# Side-chain replacements in a nanobody against a DsrE/DsrF-like protein

The target is a DsrE/DsrF-like family protein from Haloglomus.

Target sequence: MADVAIIIMAGLETEADHARLYNGLDAAVSLSESVTDNVRLVFDGAGVRWIPQLEDPDHEFHSLYREVADIAACEDCARNLGVADEVGEAEGVRILRTRDDYTSVISLVRDDYEVITY

Starting nanobody, numbered sequentially rather than by an antibody scheme: QVQLVESGGGSVQAGGSLRLSCAASGYTSSINTMAWFRQAPGKGDERVAVIIVRSGRSNYADSVKGRFTISQDNAKNTVYLQMNSLKPEDTALYYCASWSREKKGPSKINWGQGTQVTVSS

Folding the sequences together gives this model.
Amino acid sequence: MADVAIIIMAGLETEADHARLYNGLDAAVSLSESVTDNVRLVFDGAGVRWIPQLEDPDHEFHSLYREVADIAACEDCARNLGVADEVGEAEGVRILRTRDDYTSVISLVRDDYEVITY
Amino acid sequence: QVQLVESGGGSVQAGGSLRLSCAASGYTSSINTMAWFRQAPGKGDERVAVIIVRSGRSNYADSVKGRFTISQDNAKNTVYLQMNSLKPEDTALYYCASWSREKKGPSKINWGQGTQVTVSS
Repeated sequence: MADVAIIIMAGLETEADHARLYNGLDAAVSLSESVTDNVRLVFDGAGVRWIPQLEDPDHEFHSLYREVADIAACEDCARNLGVADEVGEAEGVRILRTRDDYTSVISLVRDDYEVITY
Repeated sequence: QVQLVESGGGSVQAGGSLRLSCAASGYTSSINTMAWFRQAPGKGDERVAVIIVRSGRSNYADSVKGRFTISQDNAKNTVYLQMNSLKPEDTALYYCASWSREKKGPSKINWGQGTQVTVSS
């Protein structure tokens, strides 16, 4: 039984960024149906800009995004990148307010999370 | 805002079958994932089956794979656990859980109170 953090850090600019987003979402969905593992999907850094995109029902990955229940986002990142209002309005997204919240890699490692970044 | 009520438990002899139901009420459109857990006397909780509501994707613990089937009826907001080929080791309190995306704030886990299943030799 493992606690897994999937951290989306990829931005929105390149095909590689989009592929990393998809692979991270796919991993999070696969873990969401696990009977032994728990998953947290974290949007960190530039990755927070994905949340307004994925909240659009017409986005190609909207359905995949909606299959993950435990989602968190970096508040400072969302504020710095101009998406704080959109992230704050997203359903079921936990807002992580400081580096002593769950977005800290140190906190995740100390809590024995398996951390995978995309 | 989500309430879960289990039913269908009871006593059965080894080799028998039971079907459990978990009826959800309240803000059921927020439910992302449903699971069945069991707790046997003197043991920790075991997650035996999971279903992602949107896709129908499901998975099972090895201990029940091939014998138990999770299914859903979205029109009735109900999840079922069909339990076949029951063994005395399956004796436990069975309860359902839901992971729900809240309108604001973090996702919430909702727990049912459980239904007893007793399998005798």

All structures and effects on binding described here are computational predictions, not measurements.

## CDR2 and CDR3 contacts

Round 1 combines V50F in CDR2 with E102Y in CDR3. The binder's Val50 rests against target Glu33 and Val35, while its Glu102 shares a backbone hydrogen bond with target Gly92. Predicted affinity is greatly diminished versus the starting design. The variant has no reliable pose; the phenyl ring may crowd a space suited to valine, but neither replacement can be singled out.

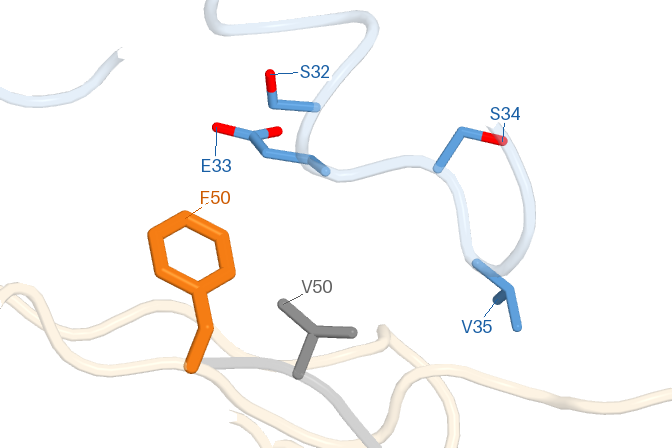
V50F beside target Ser32, Glu33, Ser34 and Val35, with the old side chain gray, the new one orange and target residues blue. Throughout, dashed lines are the polar contacts of just the one model drawn; the text goes by what most predictions agree on, which may be fewer bonds.

Round 2 makes R101N in CDR3. The arginine hydrogen-bonds to the backbone of target Tyr65, Val68 and Glu91 and also touches Arg66, Ile71 and Gly92. The prediction is a far worse binder. No dependable complex emerges, probably because asparagine is too short to span these backbone groups.

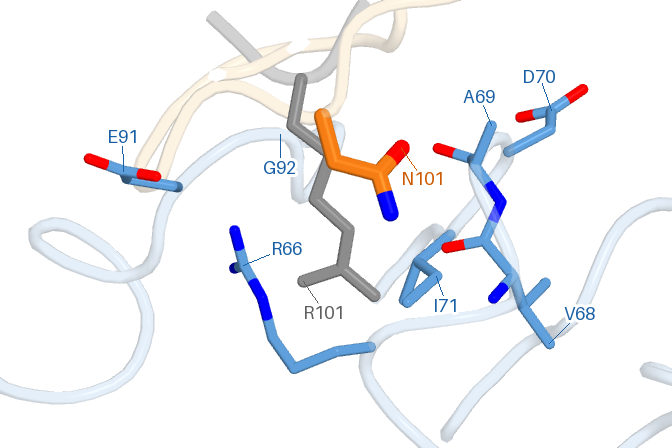
R101N, laid onto the earlier pose, with target Arg66, Val68, Ile71, Glu91 and Gly92.

Round 3 tests N59Y in CDR2, where the asparagine hydrogen-bonds to the backbone of target Glu33. If this replacement is made, binding is likely to be much poorer. The variant cannot be placed with confidence, which suggests that a large ring cannot stand in for the short amide.

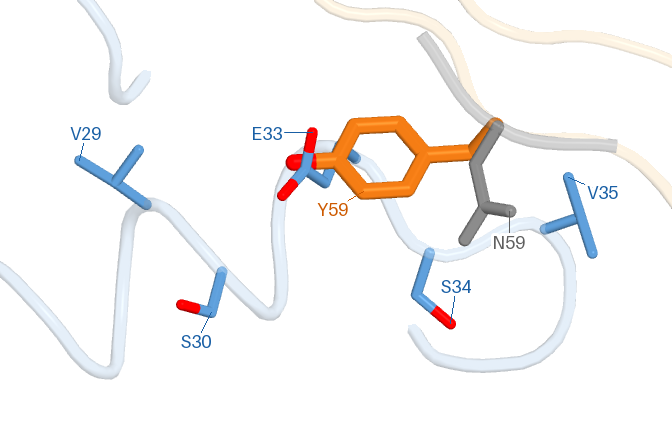
N59Y, laid onto the earlier pose, near target Glu33, Ser34 and Val35.

Round 4 pairs K103A and K108L in CDR3. The binder's Lys103 only grazes target Ala90 and Glu91, and its Lys108 has no consistent partner. As a result of the pair, predicted affinity is gained, and both are carried forward. Ala103 stays marginal, near target Gly92 and Val93, whereas Leu108 lies against target Asp70. The new packing, the removal of two flexible charged side chains, or both may be responsible.

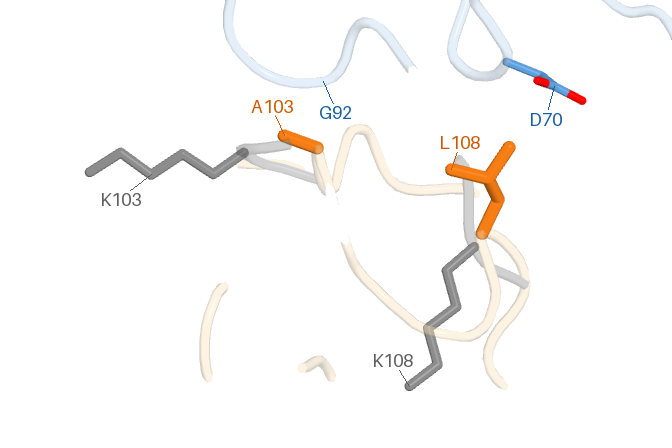
K103A and K108L near target Asp70 and Gly92, with the old binder laid onto the new pose.

## CDR2 and the helices bearing target Glu33 and Glu67

Round 5 introduces I52L, at a CDR2 residue touching target Ser32, Glu33 and Glu67. The modelled grip tightens, and this becomes the best design so far. Leucine keeps the same partners, while the backbone of binder Ser55 gains a hydrogen bond to target Glu67, and binder Arg57 and Ser107 settle against target Glu33 and Ala69, respectively. Moving the side-chain branch away from the backbone may let the loop seat more closely.

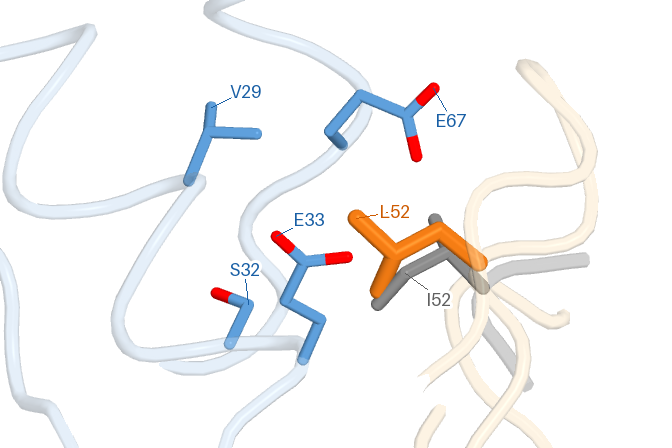
I52L among target Val29, Ser32, Glu33 and Glu67.

Round 6 makes R57L in CDR2, where the arginine lies along target Glu33 and forms a salt bridge with it. Computed affinity is diminished versus the best design so far. Leucine scarcely reaches that glutamate and cannot pair with its charge, which probably explains the loss.

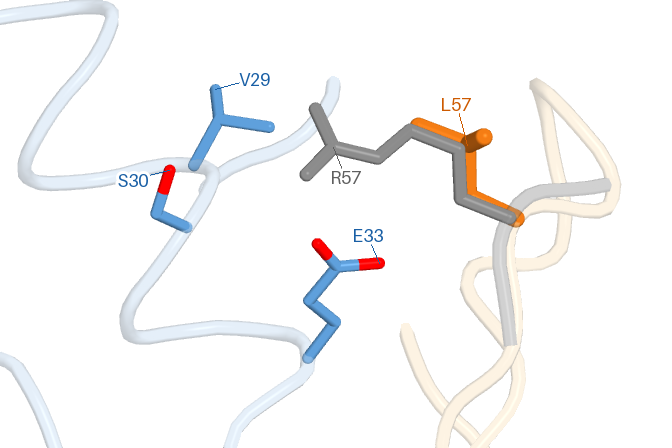
R57L beside target Val29, Ser30 and Glu33.

Round 7 tries L52E, replacing the leucine that meets target Ser32, Glu33 and Glu67. The result is a far worse predicted binder, with no credible pose. A carboxylate between two target glutamates would plausibly be repelled.

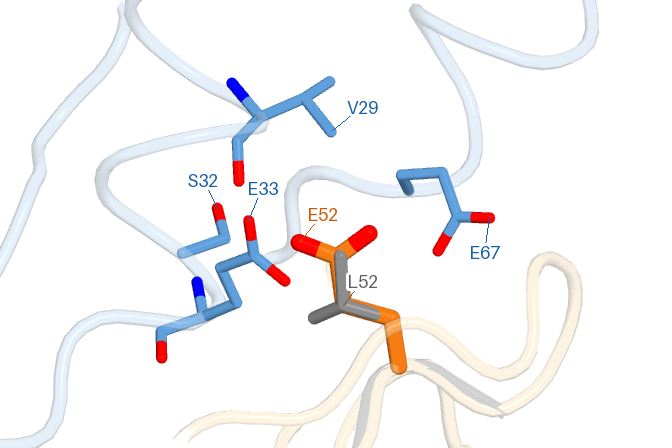
L52E, laid onto the earlier pose, with target Val29, Ser32, Glu33 and Glu67.

Round 8 combines L52I, reverting that same leucine, with E102D, at the residue whose backbone bonds to target Gly92. If both are made, binding is likely to be poorer. Ile52 retains the leucine's partners, but binder Ser55 loses its hydrogen bonds to target Glu67, and Asp102 only brushes target Gly92. Round 5 suggests that the reversion contributes; the aspartate's share is unknown.

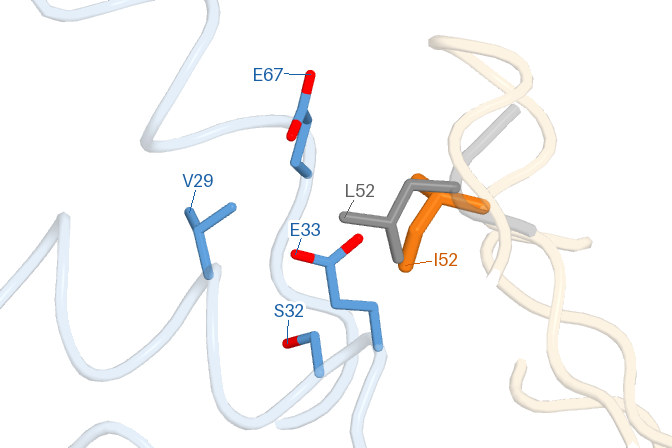
L52I among target Val29, Ser32, Glu33 and Glu67.

Round 9 joins R54Y and R57N in CDR2. The binder's Arg54 touches target Glu67 and the like-charged Arg66, while its Arg57 pairs with target Glu33. As a result of these replacements, predicted affinity is neither clearly gained nor lost, and neither is kept. Tyr54 holds the same neighbours, whereas Asn57 nearly loses touch with target Glu33. Relief of repulsion at position 54 may offset the missing salt bridge, although the effects are not separated.

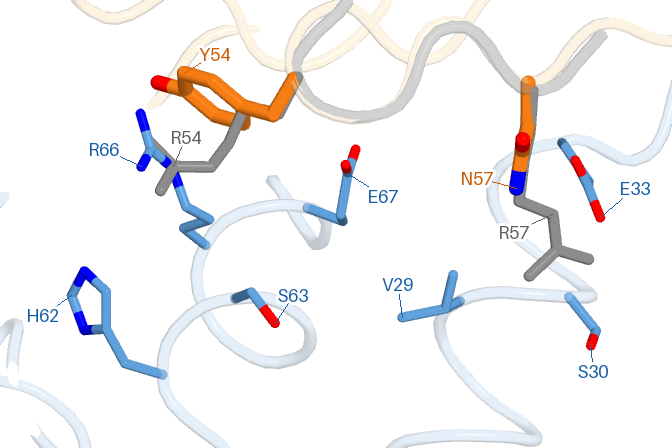
R54Y and R57N with target residues including Glu33, Arg66 and Glu67.

Round 10 makes S55G in CDR2, where the serine hydrogen-bonds to target Glu67 through both backbone and side chain. The variant's predicted grip loosens. Glycine makes neither bond, and binder Ser107 also parts from target Ala69. Loss of the hydroxyl and a more flexible loop are likely causes.

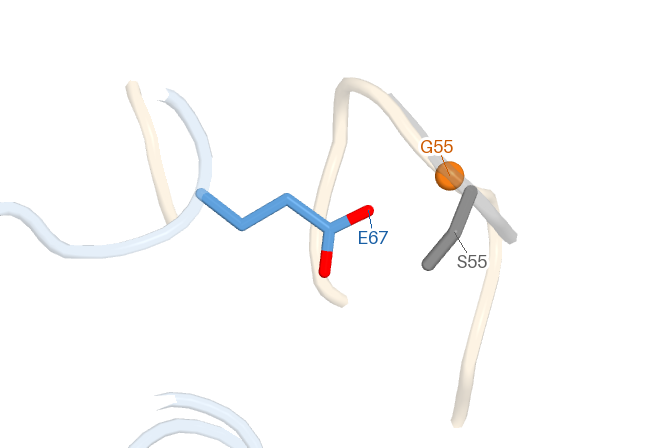
S55G beside target Glu67.

## CDR1 and its neighbouring loops

Round 11 tests N32Y in CDR1. The binder's Asn32 hydrogen-bonds to the backbone of target Arg66 and touches Ala69. Predicted affinity is diminished relative to the best design so far. Tyrosine still contacts both residues and hydrogen-bonds to the arginine, but binder Leu52 loses its packing with target Glu67, as does binder Arg101 with target Arg66. The ring may be pushing the adjacent loops away.

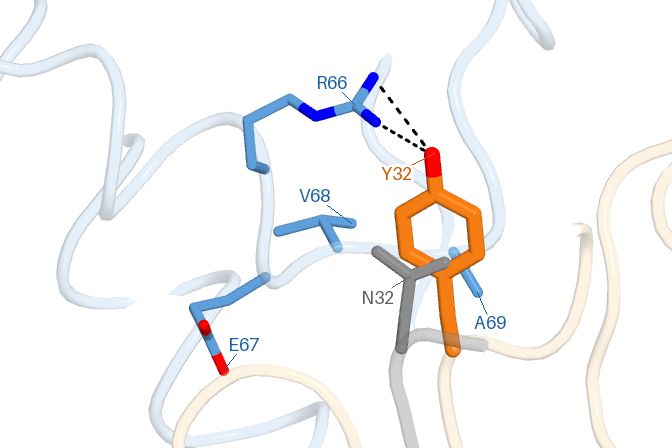
N32Y beside target Arg66, Glu67, Val68 and Ala69.

Round 12 couples S30M in CDR1 with L52Y. The binder's Ser30 only skims target Glu91, whereas its Leu52 sits among target Ser32, Glu33 and Glu67. The pair gives a far worse binder in the prediction. No trustworthy pose remains; crowding at position 52 is plausible, though this round alone cannot assign the cause.

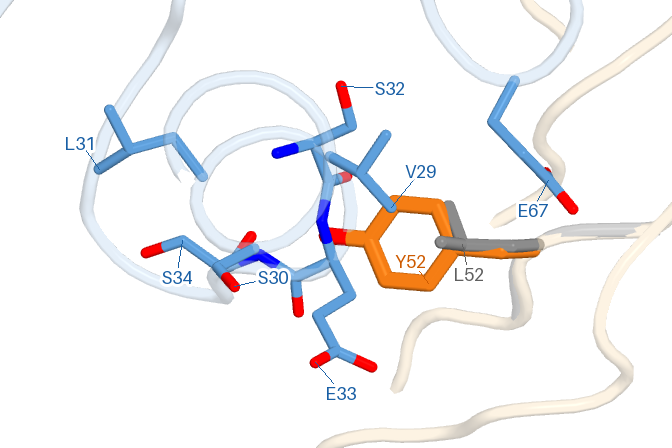
L52Y from the double variant, laid onto the earlier pose, with target Val29 through Ser34 and Glu67.

Round 13 makes N32I, replacing the asparagine that contacts target Ala69 and the backbone of Arg66. With this replacement, binding is expected to be better, and it joins the best design so far. Isoleucine gives up the hydrogen bond but lies across target Glu67, Val68 and Ala69. Binder Trp99 gains contact with target Ala69 and binder Arg101 forms a salt bridge with target Glu55, although binder Glu102 and Ser107 lose their hydrogen bonds. A compact nonpolar side chain seems to fit where tyrosine is too bulky.

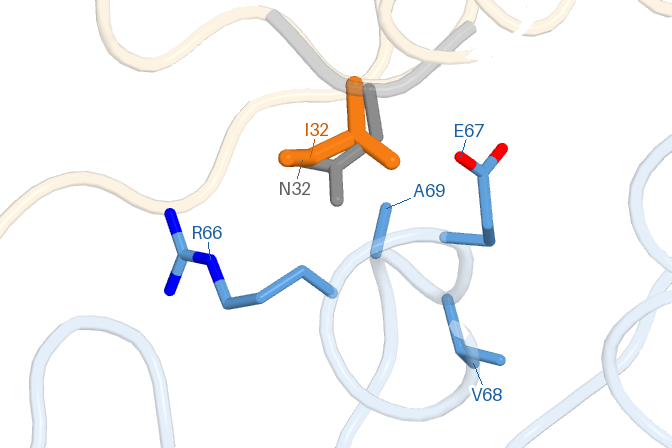
N32I beside target Arg66, Glu67, Val68 and Ala69.

Round 14 applies L52Y alone, at the leucine touching target Ser32, Glu33 and Glu67. As a result, much of the predicted affinity is lost, and the binder has no convincing placement. Tyrosine could therefore account for round 12 by itself, probably because it overfills the space against the target helices.

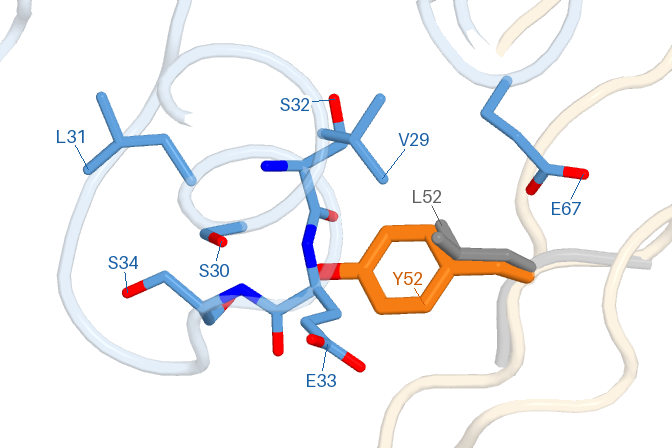
L52Y alone, laid onto the earlier pose, with target Val29 through Ser34 and Glu67.

## Contacts around target Glu33, Ala69 and Glu91

Round 15 combines Y27W in CDR1 with R57P. The tyrosine hydrogen-bonds to target Glu91, and the arginine bridges to target Glu33. The modelled grip loosens. Trp27 finds no stable contact, Pro57 hardly meets target Glu33, and binder Leu52 and Ser55 each lose a contact with target Glu67. Either missing polar interaction could matter, and proline may also distort CDR2.

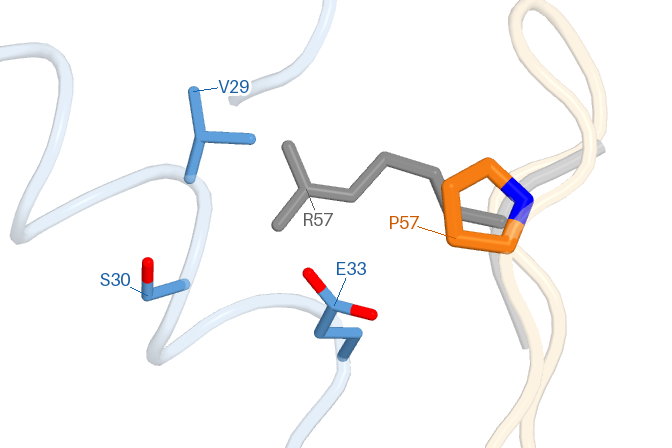
R57P beside target Val29, Ser30 and Glu33.

Round 16 tests S100H in CDR3, where the serine lightly touches target Ala69. Predicted affinity is roughly retained, and the best design so far is unchanged. Histidine is just as peripheral, and although binder Trp99 loses contact with target Ala69, position 100 appears to contribute little.

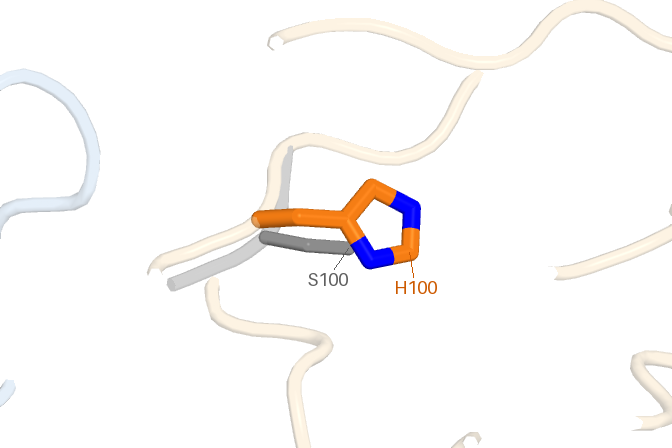
S100H, with no target residue close enough to be drawn.

Round 17 pairs R57T with E102L. The binder's Arg57 holds its salt bridge to target Glu33, while its Glu102 now only grazes target Glu91 and Gly92. The prediction is a worse binder. Thr57 and Leu102 make only glancing contact with target Glu33 and Gly92, respectively. The lost salt bridge is a likely factor, as in round 6, but an effect of Leu102 cannot be excluded.

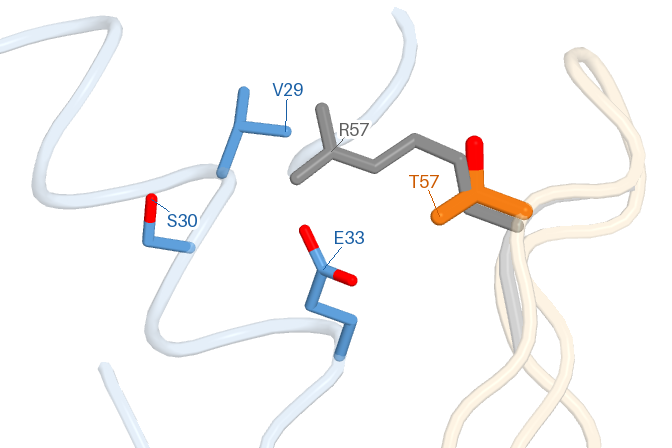
R57T beside target Val29, Ser30 and Glu33.

## The interface as a whole

The best design overall comes from round 13 and carries N32I, I52L, K103A and K108L. It is predicted to bind far better than the starting nanobody, with a confidently modelled interface.

Final sequence: QVQLVESGGGSVQAGGSLRLSCAASGYTSSIITMAWFRQAPGKGDERVAVILVRSGRSNYADSVKGRFTISQDNAKNTVYLQMNSLKPEDTALYYCASWSREAKGPSLINWGQGTQVTVSS

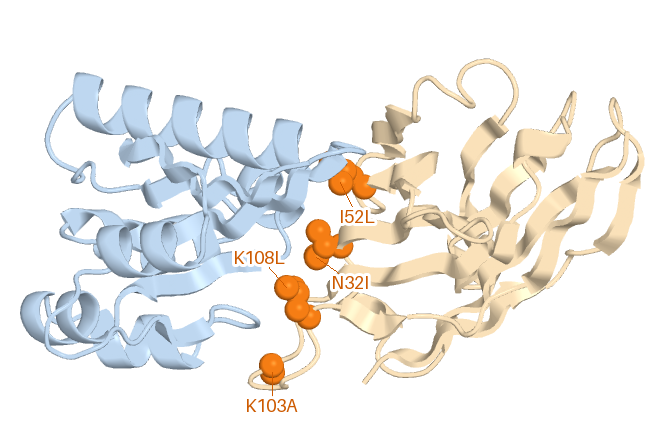
The final complex, with the target pale blue, the binder pale orange and side chains that differ from the start as orange spheres.

The predictions favor medium-sized aliphatic side chains at the binder's close packing positions: isoleucine at 32 against target Glu67 to Ala69, and leucine at 52 against target Ser32, Glu33 and Glu67. Binder Leu108, which ends up on target Ala69 and Asp70, is favored together with Ala103, though their contributions are not separated.

Around this packing, the predictions favor polar groups matched to the target's glutamates and exposed backbone. The binder needs the reach of Arg101 for the backbone of target Tyr65 and Val68, Ser55 for target Glu67, and Asn59 for the backbone of target Glu33. Binder Arg57 is preferred for that glutamate's charge, since only the variant that also carries R54Y loses it without a predicted cost. Binder Tyr27 and Val50 are reasonable to keep, although each is changed only in a pair, and the framework's Arg47, which hydrogen-bonds to target Ser34, Asp37 and Asn38, is untested.

The predictions argue against tyrosine at binder positions 32, 52 and 59, a negative charge at 52, glycine at 55 and a short side chain at 101.